# Redesigning a nanobody against the exodeoxyribonuclease 7 small subunit

The target was the small subunit of exodeoxyribonuclease 7 from a Dehalococcoidia bacterium, possibly a single domain of it: MQEESKTDDEFKDLTFEQALEQLEETVRAMEAGELSLQETTALFERGMRLANYCGDVLSKAELKITQIQTAYGESPEPADAEPF

The starting binder was a nanobody of 126 residues: QVQLVESGGGSVQAGGSLRLSCAASGNTSLIFIIGWFRQAPGKEREGVAALLPAASSSYYADSVKGRFTVSLDNAKNTVYLQMNSLKPEDTALYYCAAAVRLRGGLGLRAEDVDYWGQGTQVTVSA

The predicted pose of the binder on its target:
Amino acid sequence: MQEESKTDDEFKDLTFEQALEQLEETVRAMEAGELSLQETTALFERGMRLANYCGDVLSKAELKITQIQTAYGESPEPADAEPF
Amino acid sequence: QVQLVESGGGSVQAGGSLRLSCAASGNTSLIFIIGWFRQAPGKEREGVAALLPAASSSYYADSVKGRFTVSLDNAKNTVYLQMNSLKPEDTALYYCAAAVRLRGGLGLRAEDVDYWGQGTQVTVSA
């Protein structure tokens, strides 16, 4: 049975680490060379969706780090001192 | 963590049909391959059918080819085993099984199963 649609929710039940493990397993299965062309193509699509999900999680973490730096982690900069 | 719950077992006469269901819950996105095993009294557990959800590919033991069909309903996270033309030798305790990785060749080996259901009994009278 083929999956009819793809949503952002597909992997929401997975932690980043679980999704990365699933991506690695998907790649390993394709590398084993025992899949038909159809199976390989389907796993490649799943791998792309997993990679995109992992990238989204990393982007959100990067934004959060930036927000933390803005709120707490910035030191006084030379630009905050006397202007030239 | 995945939980698998089978249903649909029962008694039928030879030549009859039954449909088994396996409802999956929990982190079902972890499931790489899912399928059915059976164990007759005094015998080792043997693979019956397996499905690779991402590719919709199905694999069958030679003894059930042409008679059994495995399928998936993604909306319900439920795997089915349609068993037709049942024979007395199909009598067994049937287990749903899932693995989070594909080890070895295609299909599903008992030693590679990460999650087992409780089993549902199928009895086929002569």

The site was largely helical. On the target it included the acidic Glu25 and Glu39, the basic Arg46, the polar Gln18, Gln22 and Gln38, and the nonpolar Phe11, Ala29, Ala42 and Leu43. Target loops supplied, among others, Asp13, Leu14, Glu34 and Leu35.

Residues were numbered sequentially along each chain, without an antibody numbering scheme. All structures and outcomes described here came from computation, and none was measured. In each round a script made one or two swaps in the parent sequence, the best design up to that point.

## Round 1: S29G and F32L

The swaps S29G and F32L, both in the binder's first recognition loop (CDR1), were favored by the calculation. The starting nanobody could not be placed reliably on the target, whereas this variant took up a defined position. Its Gly29 backbone hydrogen-bonded to target Arg46, and its Leu32 lay against the same arginine.

Glycine permits unusual backbone angles, and leucine can rest on the hydrocarbon stem of arginine, so either swap could have helped. Both entered the parent sequence.

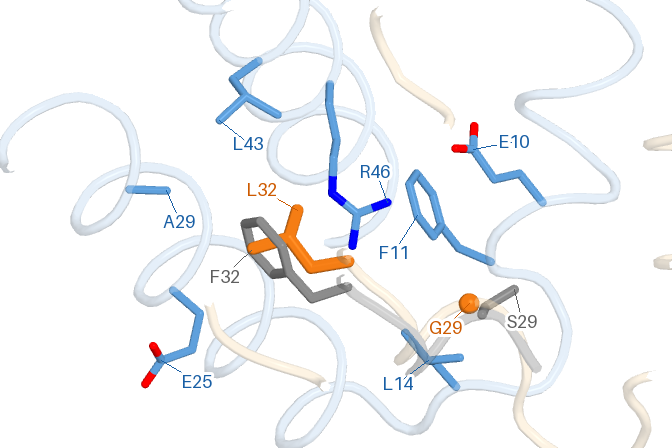
S29G and F32L near target Phe11, Leu14, Leu43 and Arg46, with old side chains in gray, new ones in orange and target residues in blue. These views use one predicted model apiece and draw its polar contacts as dashes; the description keeps to bonds found in a majority of the models.

## Round 2: S58A and G107T

Combining S58A in CDR2 with G107T in CDR3 gave a design that was inferior by the score. Neither position touched the target consistently, before or after, which suggested an indirect effect on loop shape. Hydrogen bonds from binder Asn27 to target Gln18 and from binder Ser57 to target Gln38 disappeared, although binder Tyr59 gained one to target Glu39. The pair was dropped.

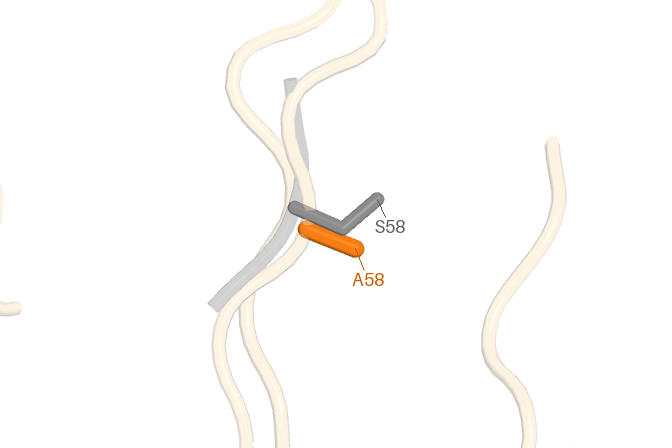
S58A, with no target residue near enough to be drawn.

## Round 3: I31E and S57L

Together, I31E in CDR1 and S57L in CDR2 were predicted to be severely damaging, and the variant had no dependable placement. In the parent sequence, Ile31 had grazed target Arg46, while Ser57 had hydrogen-bonded to target Gln38 and Glu39. Leucine lacks a hydroxyl for such bonds, and glutamate put a charge where a nonpolar side chain had been. Either could have been responsible, and neither was kept.

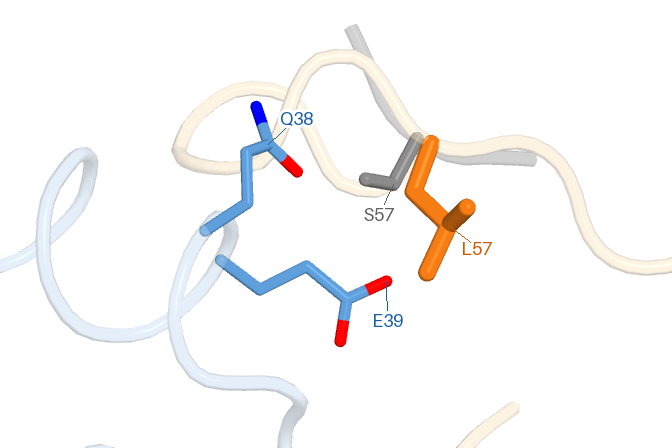
S57L beside target Gln38 and Glu39, with the variant laid onto the earlier design's pose.

## Round 4: N27Q

With N27Q in CDR1, the modelled interface improved. Binder Asn27 had hydrogen-bonded to target Gln18. Gln27 preserved that bond, packed against target Asp13 and formed a hydrogen bond to its backbone. The extra methylene group probably gave the same amide chemistry enough reach to engage both residues. The swap was carried forward.

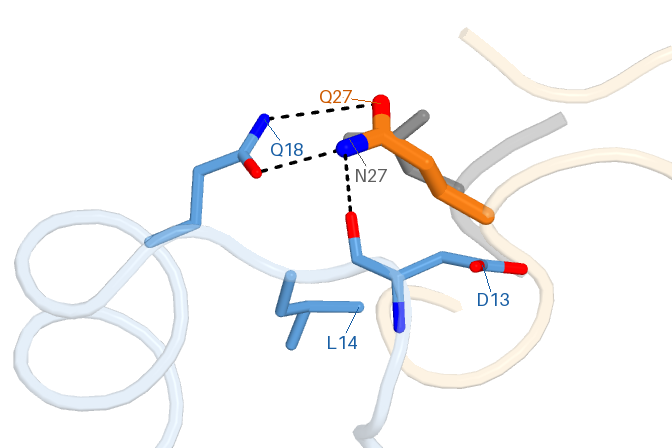
N27Q with target Asp13, Leu14 and Gln18.

## Round 5: L106H

The CDR3 swap L106H was predicted to be tolerated, leaving the design about level with the parent sequence. Binder Leu106 had only brushed target Glu39, and His106 made similarly faint contact with target Glu34, as might be expected at the rim of an interface. Elsewhere, binder Tyr59 gained a hydrogen bond while binder Leu52 and Ser57 lost contacts. The parent sequence kept its leucine.

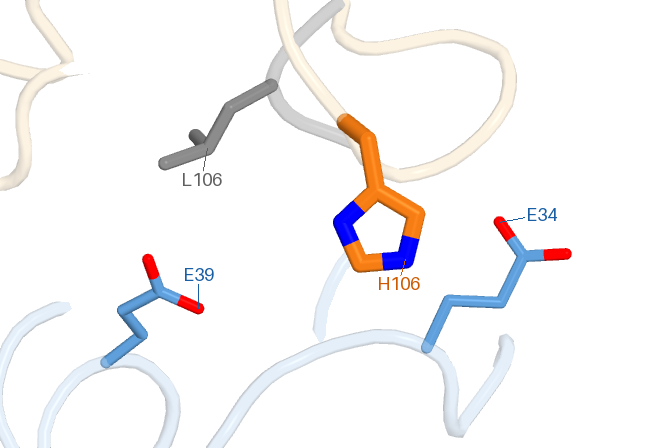
L106H near target Glu34 and Glu39.

## Round 6: S57Y

The calculation strongly disfavored S57Y in CDR2. Binder Tyr57 lay against target Gln38, Glu39 and Ala42, but lacked the hydrogen bonds that serine had made. The nanobody also moved on the target, and its Gln27 lost hold of target Asp13 and Gln18.

The ring was probably too large to put its hydroxyl where that of serine had been, so new local packing came at the expense of contacts in another loop. Ser57 was retained.

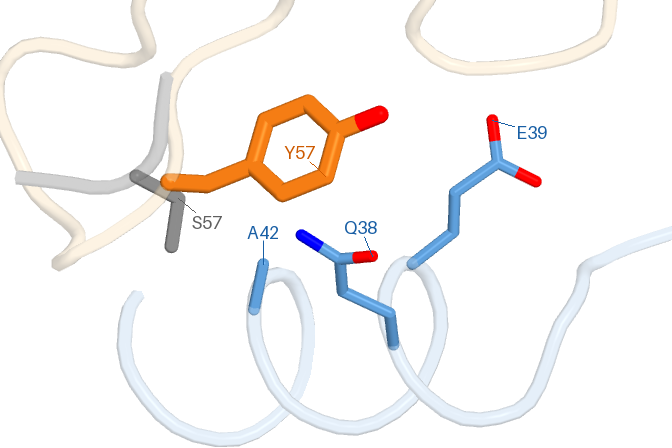
S57Y with target Gln38, Glu39 and Ala42, the old binder being laid onto the new pose.

## Round 7: V100N

In CDR3, V100N was predicted to be advantageous, and it joined the parent sequence. Both valine and asparagine hydrogen-bonded to target Gln22 through the binder's backbone, so the contacts did not explain the gain. A polar side chain may simply have suited the surroundings or the loop conformation better.

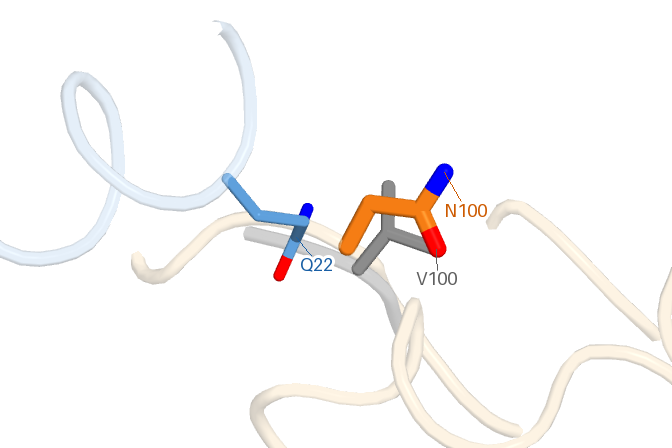
V100N next to target Gln22.

## Round 8: R103D

The charge reversal R103D in CDR3 was far inferior by the score. Binder Arg103 had formed a salt bridge with target Glu25, and with aspartate in its place no reliable complex emerged. The likely cause was the replacement of an attraction by a repulsion near an acidic part of the target. The arginine stayed.

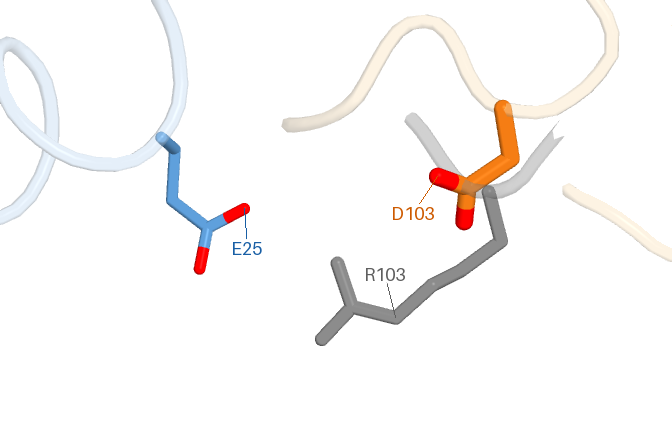
R103D and target Glu25.

## Round 9: Y59H and G104H

A variant carrying Y59H in CDR2 and G104H in CDR3 was superior by the score. Binder position 59 had no lasting contact with the target in either form, and position 104 only skimmed target Glu34 in both. Binder Leu52 even lost its packing against target Leu43. The contacts therefore offered no explanation, and neither histidine could be credited alone. Both passed into the parent sequence.

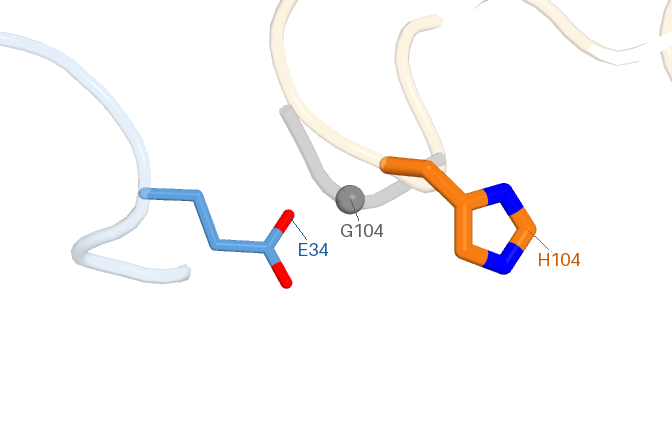
G104H near target Glu34.

## Round 10: G29P

The modelled interface deteriorated sharply with G29P in CDR1, to the point that the binder's position became uncertain. Binder Gly29 had made a backbone hydrogen bond to target Arg46. Proline restricts backbone angles and has no amide hydrogen, so it may have prevented the loop shape on which that bond depended. The swap was discarded.

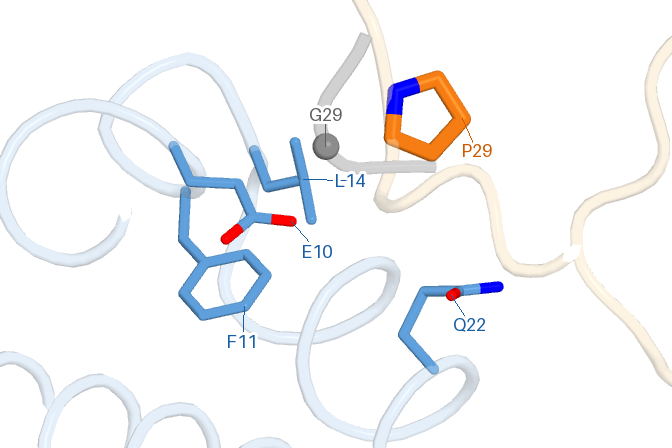
G29P among target Glu10, Phe11, Leu14 and Gln22, with the variant laid onto the earlier design's pose.

## Round 11: I31N and L52I

The pairing of I31N in CDR1 with L52I in CDR2 was heavily disfavored by the calculation, which found no convincing arrangement of the two proteins. Binder Ile31 had made only glancing contact with target Arg46, and binder Leu52 had rested against target Glu39.

Isoleucine branches closer to the backbone than leucine and may have fitted poorly at position 52. Alternatively, Ile31 may have supported its loop through nonpolar packing, an idea also consistent with round 3. Neither swap was adopted.

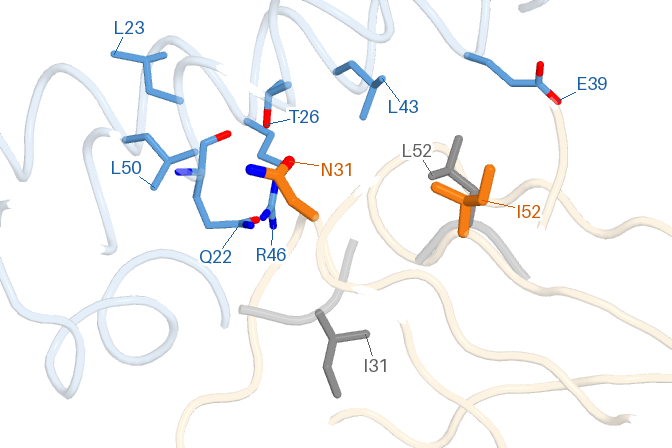
I31N and L52I laid onto the earlier design's pose, near target Gln22, Thr26, Glu39, Leu43 and Arg46.

## Round 12: G29S and G105E

Restoring serine in CDR1 with G29S, alongside G105E in CDR3, was predicted to be highly damaging. Both binder positions kept their backbone hydrogen bonds, 29 to target Arg46 and 105 to target Glu34, and Ser29 added packing against target Phe11. However, binder Leu30 lost its backbone bond to target Gln22, and binder Ser57 its bond to target Gln38.

Serine may have distorted CDR1, or the new glutamate may have been repelled by target Glu34. Both glycines remained in the parent sequence.

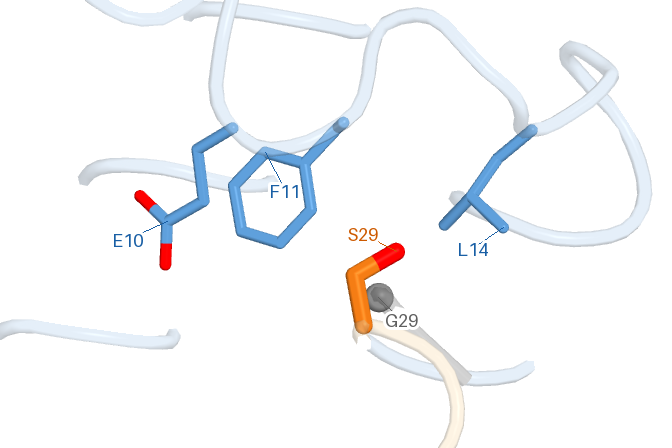
G29S beside target Glu10, Phe11 and Leu14.

## Round 13: A55I and R103P

With A55I in CDR2 and R103P in CDR3, the modelled interface deteriorated greatly. Binder Ile55 spread across target Glu39, Ala42 and Leu43 but lacked alanine's backbone hydrogen bond to target Gln38. Binder Arg103, which by now only brushed target Glu34, gave way to a proline with no persistent contact.

The nanobody shifted, separating its Gly29 and Leu32 from target Arg46. Added bulk at 55 or a stiffer CDR3 could each have displaced it, and the pair was rejected.

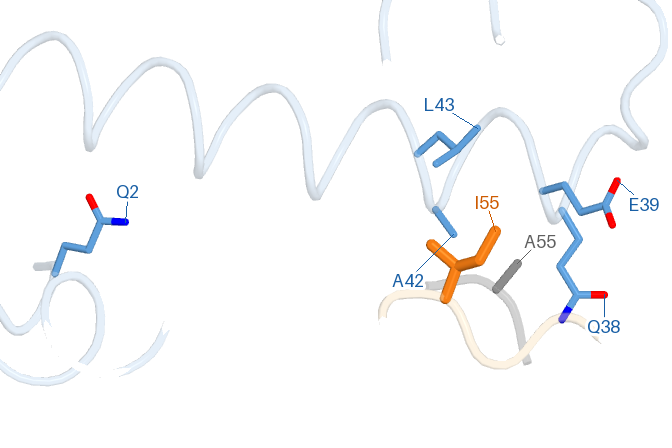
A55I with target Gln38, Glu39, Ala42 and Leu43.

## Round 14: G29S and N100V

The double reversion G29S and N100V was much inferior by the score and was set aside. Binder Ser29 kept the backbone bond to target Arg46 and added hydrogen bonds to target Asp13 and the backbone of target Glu10. Binder Val100 still bonded to target Gln22.

However, binder Leu102 came away from target Leu35, and binder Arg101 approached the like charge of target Arg28. These changes in CDR3 may have outweighed the added hydrogen bonds.

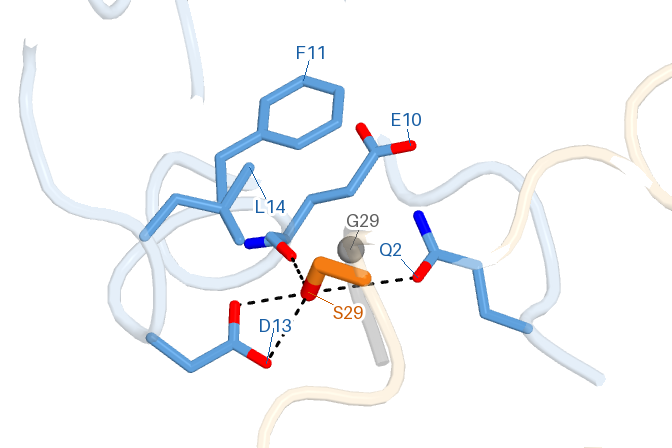
G29S near target Glu10, Phe11, Asp13 and Leu14.

## Round 15: Q27N and N100V

The calculation also strongly disfavored Q27N combined with N100V. The shorter binder Asn27 held on to target Asp13 but no longer bonded to target Gln18. Binder Val100 kept its backbone bond to target Gln22, yet binder Arg101 again lay close to target Arg28.

That repulsive pairing appeared in both N100V variants, hinting that Asn100 helped to orient its neighbor. The result agreed with rounds 4 and 7, and the parent sequence was unchanged.

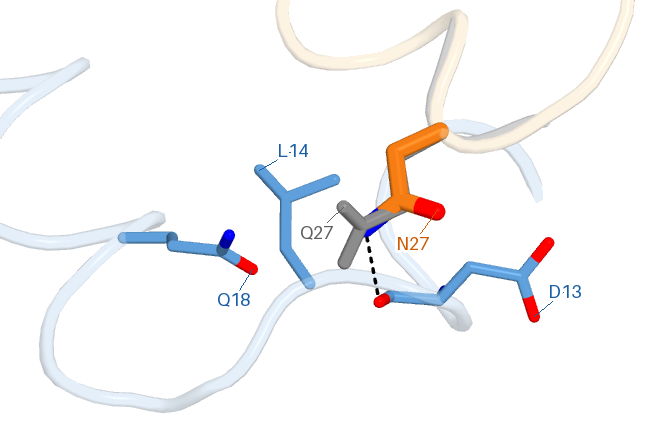
Q27N with target Asp13, Leu14 and Gln18.

## Round 16: G29S and L52P

The combination of G29S in CDR1 and L52P in CDR2 was predicted to be very damaging. The binder changed position, and the backbone of its residue 29 bonded to target Gln22 instead of target Arg46. Binder Pro52 lost leucine's packing against target Glu39, binder Leu32 left target Arg46, and binder Ala55 lost its backbone bond to target Gln38. Proline may have reshaped CDR2, although its effect could not be separated from that of serine. Neither swap was retained.

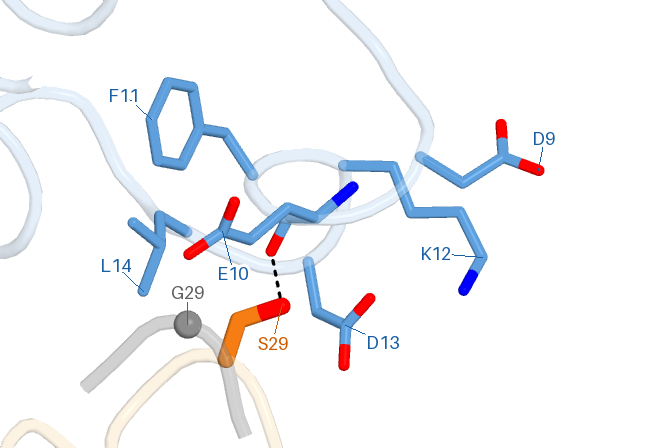
G29S alongside target residues Asp9 to Leu14.

## The final design and what the target favored

The best design was the one from round 9, which carried N27Q, S29G, F32L, Y59H, V100N and G104H. It was far superior to the start by the score, and its interface was predicted with confidence.

Its sequence was: QVQLVESGGGSVQAGGSLRLSCAASGQTGLILIIGWFRQAPGKEREGVAALLPAASSSHYADSVKGRFTVSLDNAKNTVYLQMNSLKPEDTALYYCAAANRLRHGLGLRAEDVDYWGQGTQVTVSA

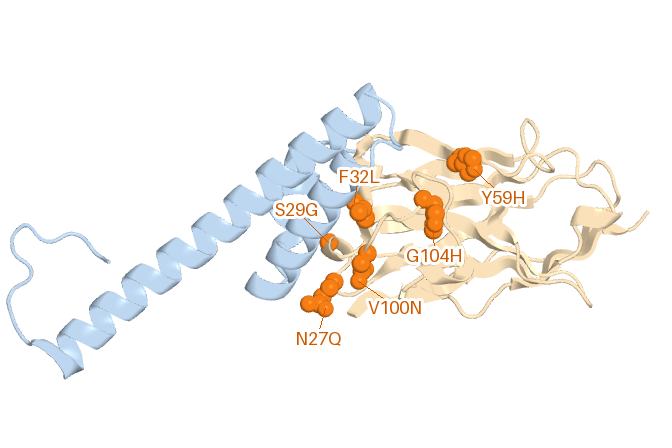
The whole final complex, with the target in pale blue, the binder in pale orange and side chains that differ from the start as orange spheres.

In CDR1, the predictions favored an amide at binder position 27 long enough to reach both target Asp13 and Gln18. They also favored the combination of a flexible Gly29 and an aliphatic Leu32 against target Arg46. Between them, binder Leu30 packed against target Leu14 and Gln18 and bonded through its backbone to target Gln22.

In CDR2, the preferred surface for target Gln38 and Glu39 was compact, with leucine at binder position 52, alanine at 55 and a small hydroxyl side chain at 57. Of these, only position 57 was tested alone.

In CDR3, the predictions preferred asparagine to valine at 100, and arginine to aspartate at 103. Binder Arg101 lay against target Glu25, binder Leu102 covered target Ala29 and Leu35, and the backbone of binder Gly105 bonded to target Glu34. The binder's framework contributed Leu72 against target Met1. The two added histidines were favored as a pair, for no evident structural reason.

The clearest things to avoid, according to the calculation, were proline at binder position 29, a bulky ring at 57 and a negative charge at 103. Serine at 29, polar residues at 31 and replacements at 52, 55 and 105 were disfavored only in paired swaps, so those warnings were less certain. Additional local contacts did not ensure a better prediction, and every variant that shifted the established pose fared far worse.